# Tuning a helical minibinder against a Stenotrophomonas ankyrin repeat protein

An isoleucine at the end of a helix, ringed by aromatic side chains from the binder, is the landmark of this site on an ankyrin repeat protein from Stenotrophomonas. The surface around it is mostly hydrophobic.

Target sequence: MLPCSPGPQTLAQLRGHSNYLAVMEALDPAVRTCSLAQAMRGSALIGNIAGVLALLDAGVPATSSDLEAALISVQPGGLAAARLLFDAGARLAHVH

Starting binder, 92 residues: SEMMRILRRLYGFWDKVFRRFRRIIAENPDSSYDEIKEIAEDAFSDLADELAEDVEESDESEEYRELMRSAIKFYRERKPERVDVILDILMA

Co-folded model of the target and the binder:
């Protein structure tokens, strides 16, 4: 599990958005208190496809760290999460 | 912590995989996808073998070695499918 900052940062960014409940339901309890960026990486790492989709729908950008976490995942959903993150614009970071 | 060391080693392994695959692609500009994939699958197996050997020789706990063995086994499972995903990402 990647390091996670506790607190309401994920909720604070989504409060008042129509996506709030959908994101909270999709996220594993372990990542609900993380920042949105950390929640995305954590969801990718644990292969939580529903979590990745909910965060993407809420406008959380897909980053190279998220894609890398999905590829590193030892969970069945990791490869599917990687394809979703790639389709959402994530690229591997090692560019000269 | 032990879990952080595991994650660092797995990130390091994948960094090697991505770099090797980039090199394979760059060194074979006229090769077909199937030719690149065959080379990449062999390289993946070689790198996984290296990691497995390093894990068995490590000074870490038996729990560390068991978790790493499990991760390596998972990465080897469905190798052709896993390599396809990585090549699709790198060649896009």
């Amino acid at each position: 599990m990647l390091p996670c900052s506790p607190g309401p940062q994920t909720l604070a960014q989504l409060r008042g958005h129509s996506n709030y409940l959908a994101v909270m339901e999709a996220l594993d309890p372990a990542v609900r208190t993380c920042s949105l960026a950390q929640a995305m990486r954590g969801s990718a790492l644990i292969g939580n496809i529903a979590g990745v989709l909910a965060l993407l729908d809420a406008g959380v950008p897909a980053t190279s760290s998220d894609l890398e976490a999905a590829l590193i995942s030892v969970q069945p959903g990791g490869l599917a999460a990687a394809r979703l993150l790639f389709d959402a614009g994530a690229r591997l970071a090692h560019v000269h | 912590s032990e879990m952080m060391r595991i994650l660092r080693r797995l990130y390091g392994f994948w960094d090697k995989v991505f770099r090797r695959f980039r090199r394979i692609i760059a060194e074979n500009p006229d090769s077909s996808y199937d030719e690149i994939k065959e080379i990449a699958e062999d390289a993946f197996s070689d790198l996984a073998d290296e990691l497995a050997e390093d894990v068995e020789e490590s000074d870490e706990s038996e729990e560390y070695r068991e978790l790493m063995r499990s991760a390596i086994k998972f990465y080897r499972e469905r190798k052709p499918e896993r390599v396809d995903v990585i090549l699709d990402i790198l060649m896009a």

All structures and outcomes here were computed, and none has experimental support.

In the starting model, the binder's Y11 and W14 (helix 1) and Y75 (helix 3) surrounded that isoleucine, I72. The rest of helix 3 ran across the target's L79, R83 and F86. Each trial made one mutation in the parent, meaning the best design up to that point.

## Trial 1: Y75A

Under Y75A, interaction with the target was predicted to be strongly disfavoured. The binder's tyrosine had rested against target I72 and V74 while hydrogen bonding to the I72 backbone. Alanine has neither the reach nor the hydroxyl for this, and the variant could not be placed reliably on the target.

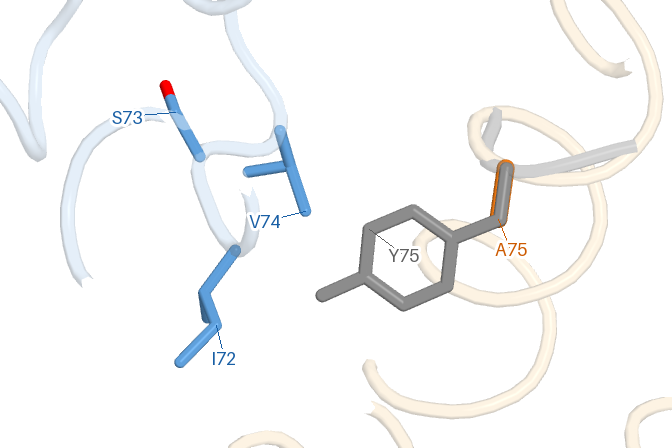
Y75A laid onto the parent's pose, with the old side chain gray, the new one orange and target residues I72, S73 and V74 blue. The close-ups each come from a single predicted structure, whose polar contacts are dashed; the discussion ignores those that don't recur across predictions.

## Trial 2: L90F

Once L90F was made, the binder was expected to grip far more loosely than the parent. L90, near the end of helix 3, had leaned on target L92. Phenylalanine kept the position hydrophobic but gave no trustworthy complex, which suggests that a rigid ring did not fit the space.

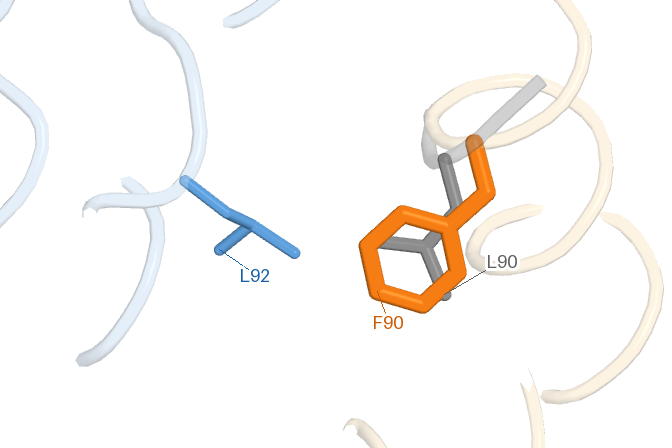
L90F beside target residue L92.

## Trial 3: I86F

The I86F variant was predicted to associate much less readily than the parent. I86 on helix 3 had only grazed target L71, yet replacing it left no dependable binding pose. So little direct contact was at stake that crowding, at the interface or within the binder, seems the likelier cause.

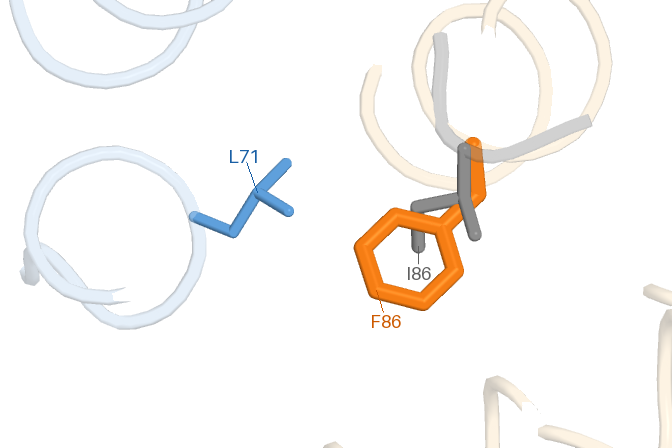
I86F with target residue L71.

## Trial 4: F74Y

After F74Y, the binder was predicted to bind much as before, and the parent stayed. F74 on helix 3 had lain along the target loop at V74, Q75 and P76. Tyrosine kept the V74 contact and hydrogen bonded to the Q75 backbone, while binder R82 gained a hydrogen bond to the backbone of target L71. The polar gains may simply have offset the lost packing.

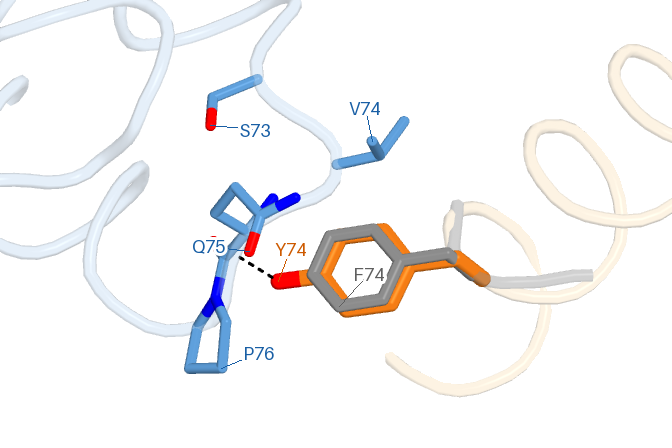
F74Y alongside target residues S73, V74, Q75 and P76.

## Trial 5: F18K

Modelling suggested that, upon F18K, the binder gained affinity, and this variant became the parent. F18 on helix 1 had touched target L71 and L92. Lysine instead formed a salt bridge with target E68, and the binder's W14 picked up both leucines. The likely benefit was pairing an acidic residue while keeping the hydrophobic patch covered.

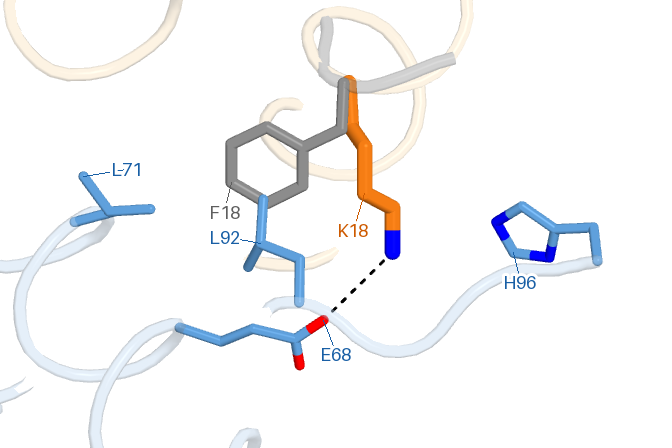
F18K among target residues E68, L71, L92 and H96.

## Trial 6: R82M

With R82M, the computed interaction was heavily disfavoured. Both arginine and methionine at this helix 3 position lay against target L79, and binder K18 even gained contact with target L92, so packing does not explain the drop. Arginine's charge or its ability to donate hydrogen bonds may have mattered, since methionine offers neither.

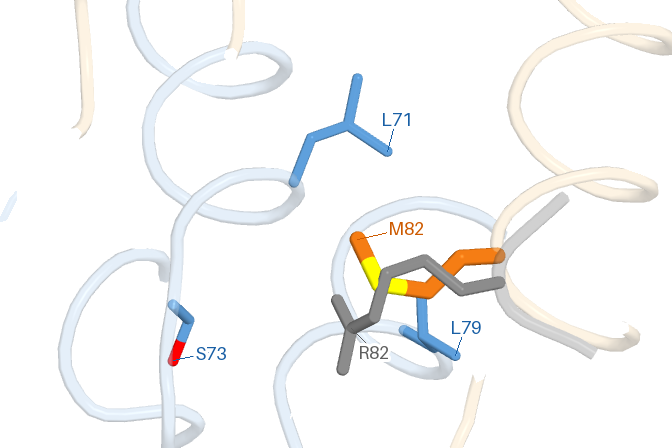
R82M near target residues L71, S73 and L79.

## Trial 7: R22A

With R22A in place, the binder was expected to hold the target more tightly, and the mutation was carried forward alongside F18K. R22 on helix 1 had contacted target H94. Alanine met V95 instead, and binder K18 settled against target L92. A small, neutral side chain may have suited the target's C-terminal tail better than a long, charged one.

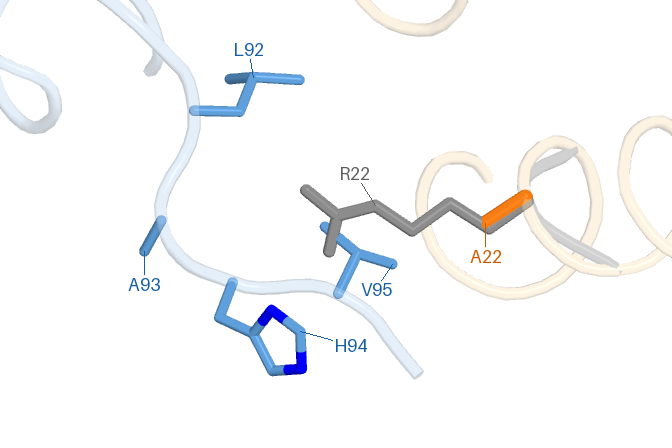
R22A with target residues L92, A93, H94 and V95.

## Trial 8: A92W

The A92W variant was modelled as associating about as readily as the parent and was not kept. The binder's last residue already touched target F86, and tryptophan added contact with target R91. Chain ends tend to be mobile, which could be why the extra surface counted for so little.

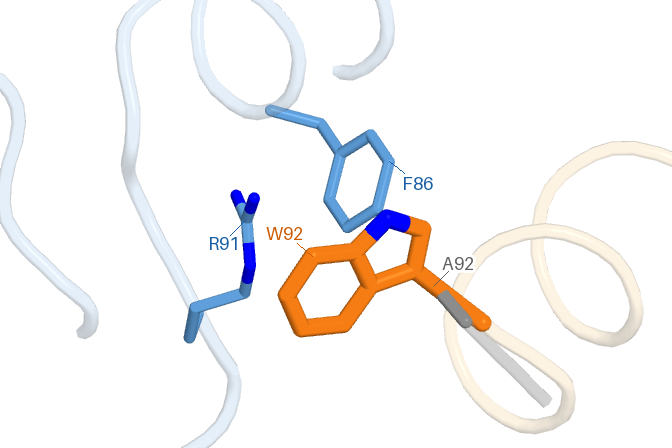
A92W next to target residues F86 and R91.

## Trial 9: Y75F

After Y75F, predicted binding was looser than the parent's. The ring still sat against target I72 and V74, but the hydrogen bond to the I72 backbone was gone. Because the two side chains differ only by a hydroxyl, this is fairly clean evidence that the bond contributed in the model.

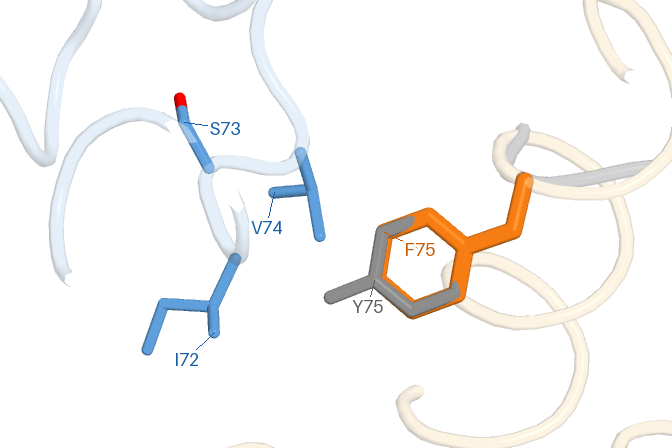
Y75F beside target residues I72, S73 and V74.

## Trial 10: Y75V

Upon Y75V, the binder lost modelled affinity. Valine gave up the hydrogen bond and the packing at target I72, and only brushed V74. The binder's L10 and A71 came into contact with V74, but these neighbours apparently could not make up for the tyrosine.

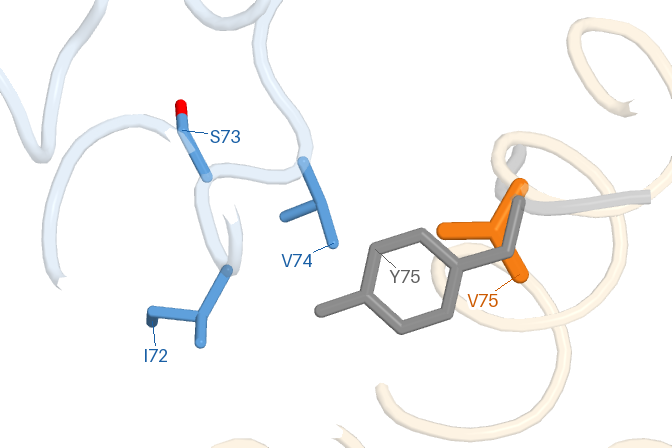
Y75V with target residues I72, S73 and V74.

## Trial 11: I89R

Under I89R, binding was predicted to be far less favourable. I89 on helix 3 had nestled among target L67, L71, F86 and L92, and with arginine no convincing complex emerged. Burying a charge among nonpolar side chains means stripping away its water with no partner in return, which probably explains the result.

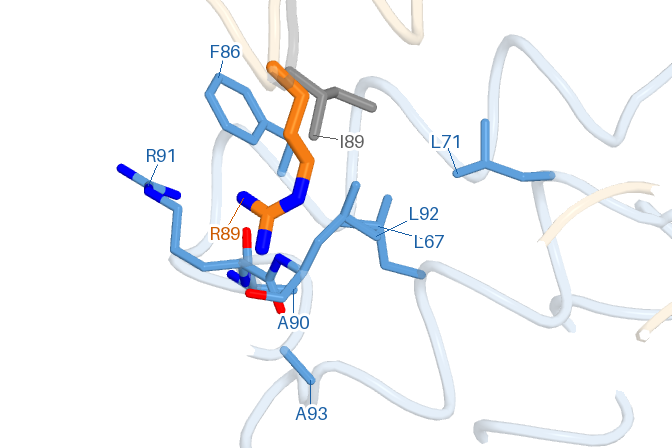
I89R laid onto the parent's pose, with target residues including L67, L71, F86 and L92.

## Trial 12: I89F

Once I89F was made, the predicted grip was about as tight as that of the parent, which was retained. Phenylalanine kept contact with target L67, F86 and L92, lost L71, and reached A82 and R83. Taken with the arginine result, this suggests that the pocket was more particular about hydrophobicity than about exact shape.

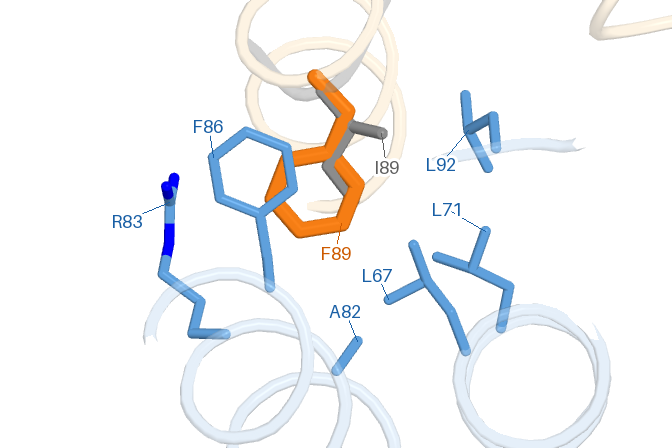
I89F among target residues L67, L71, A82, R83, F86 and L92.

## Trial 13: Y11L

The Y11L variant was computed to associate far less readily than the parent. Leucine on helix 1 still touched target I72, as tyrosine had, but the binder's L7 lost its contact with target L45. The larger tyrosine may have helped seat this end of the helix, although the contacts only partly account for so large a drop.

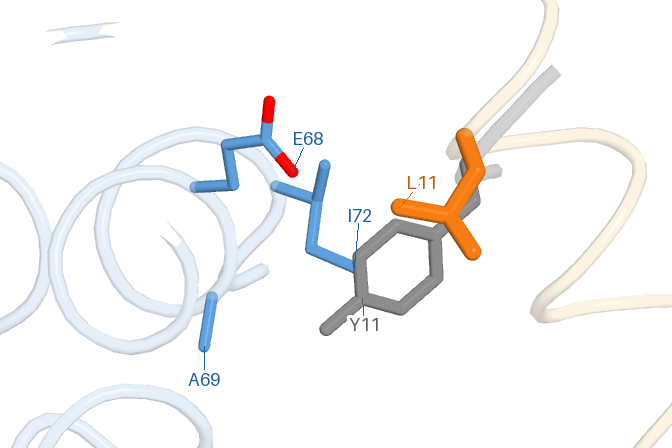
Y11L near target residues E68, A69 and I72.

## Trial 14: Y75M

After Y75M, the binder was expected to bind more loosely. Methionine lost tyrosine's hold on target I72 and scarcely reached V74. Binder A71 gained contact with V74, while K18 came away from target L92. A flexible hydrophobic chain seemed unable to stand in for a ring carrying a hydrogen bond donor.

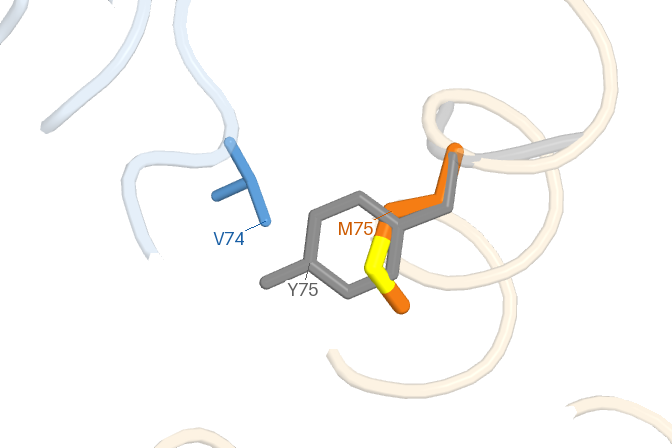
Y75M and target residue V74, with the parent laid onto the variant's pose.

## Trial 15: L90Y

Modelling indicated that L90Y cost the binder a great deal of affinity. Where leucine had rested on target L92, tyrosine left the binding pose unresolved. This echoed phenylalanine, pointing to the shared aromatic bulk, more than the hydroxyl, as the probable trouble.

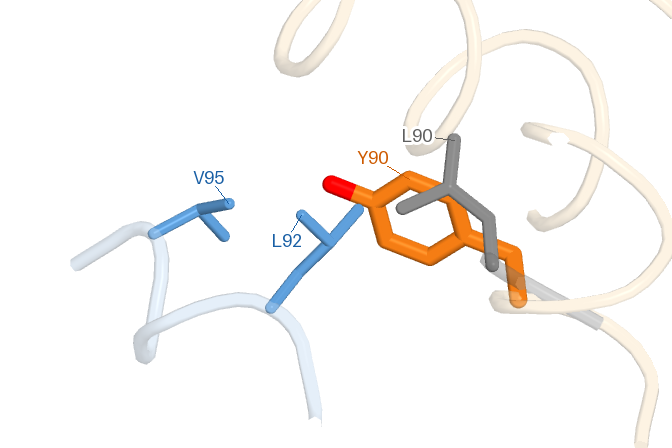
L90Y with target residues L92 and V95.

## Trial 16: R78T

Under R78T, interaction with the target was predicted to be favoured, and the mutation joined F18K and R22A in the parent. R78 on helix 3 had only skimmed target P76, and threonine was just as marginal against L79. Elsewhere, binder A71 gained target V74 and K18 lost target L92. These contacts do not clearly explain the gain, though removing a long, charged side chain may have let the helix settle.

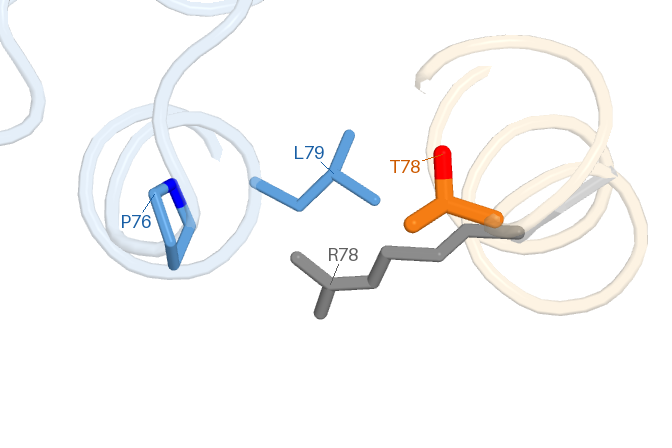
R78T near target residues P76 and L79.

## Trial 17: F74A

With F74A, the binder was expected to hold on about as tightly as the parent, and the mutation was not adopted. Alanine kept target V74 but gave up Q75 and P76. Binder R82 gained a hydrogen bond to the backbone of target S73, while A71 lost V74. As with F74Y, packing along the rest of this loop appeared dispensable.

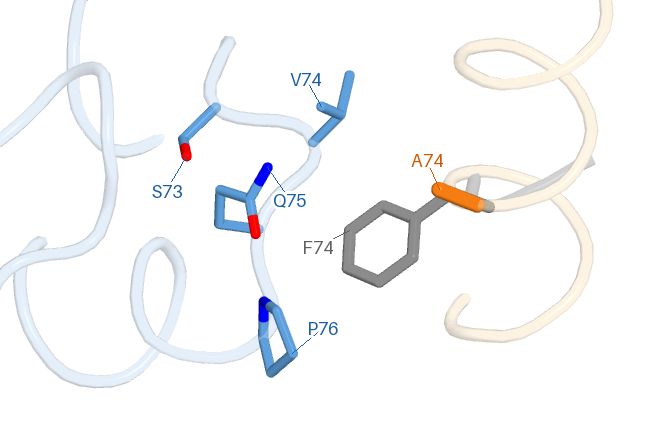
F74A alongside target residues S73, V74, Q75 and P76.

## Trial 18: W14P

The W14P variant was predicted to associate much less readily than the parent. W14 had hydrogen bonded to target E68 and lain against E68, L71, I72 and L92. Proline yielded no reliable complex. It lacks the backbone NH that a helix needs, so it may have distorted helix 1 as well as removing those contacts.

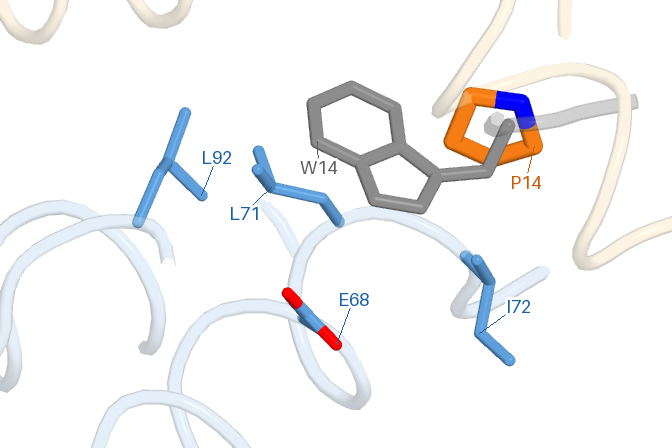
W14P among target residues E68, L71, I72 and L92.

## Trial 19: W14L

After W14L, predicted binding was about the same, so the parent stood. Leucine still covered target E68, L71 and I72, without the hydrogen bond or the L92 contact. Binder K18 took up target L92 and Y11 reached target E68 and A69, although A71 lost target V74. The indole was thus replaceable, which supports helix disruption or lost hydrophobic cover as the explanation for proline.

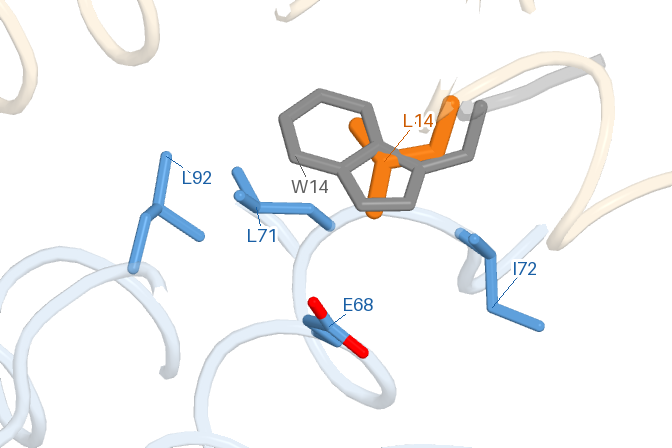
W14L with target residues E68, L71, I72 and L92.

## The best design and what the target wants

The best design was F18K+R22A+R78T. Its predicted interface was confident, and it ranked far above the start.

Final sequence: SEMMRILRRLYGFWDKVKRRFARIIAENPDSSYDEIKEIAEDAFSDLADELAEDVEESDESEEYRELMRSAIKFYRETKPERVDVILDILMA

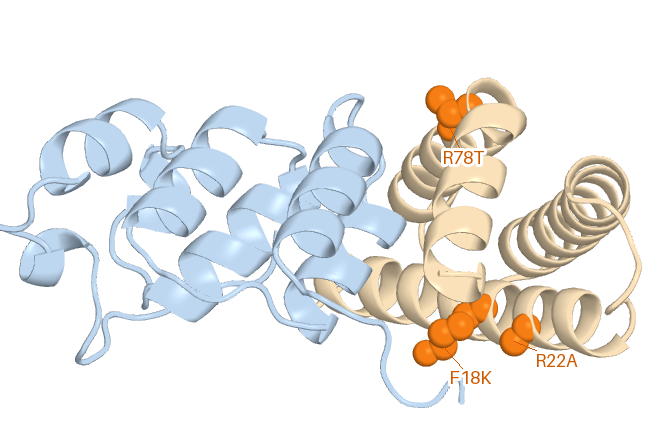
The whole final complex, with the target pale blue, the binder pale orange and the side chains of F18K+R22A+R78T as orange spheres.

The predictions favoured a binder that surrounds target I72 and covers the hydrophobic patch formed by L67, L71, F86 and L92. At binder position 75 they preferred tyrosine, which both packed on I72 and bonded to its backbone, over every substitute tried. They also favoured tyrosine over leucine at 11, a sizeable hydrophobic residue at 14 (tryptophan or leucine), and isoleucine or phenylalanine at 89.

Around that core, the models favoured lysine at binder position 18, paired with target E68, and arginine at 82, which in the final design lay on target L79 and bonded to the L71 backbone. Binder D88 formed a salt bridge with target R83, but its contribution was never tested. Alanine at 22 and threonine at 78 were preferred to arginine, while positions 74 and 92 tolerated the changes tried without benefit.

The predictions argued against arginine in the pocket at binder position 89, aromatic bulk at 86 or 90, and proline at 14. Methionine at 82 and alanine at 75 also carried large predicted penalties.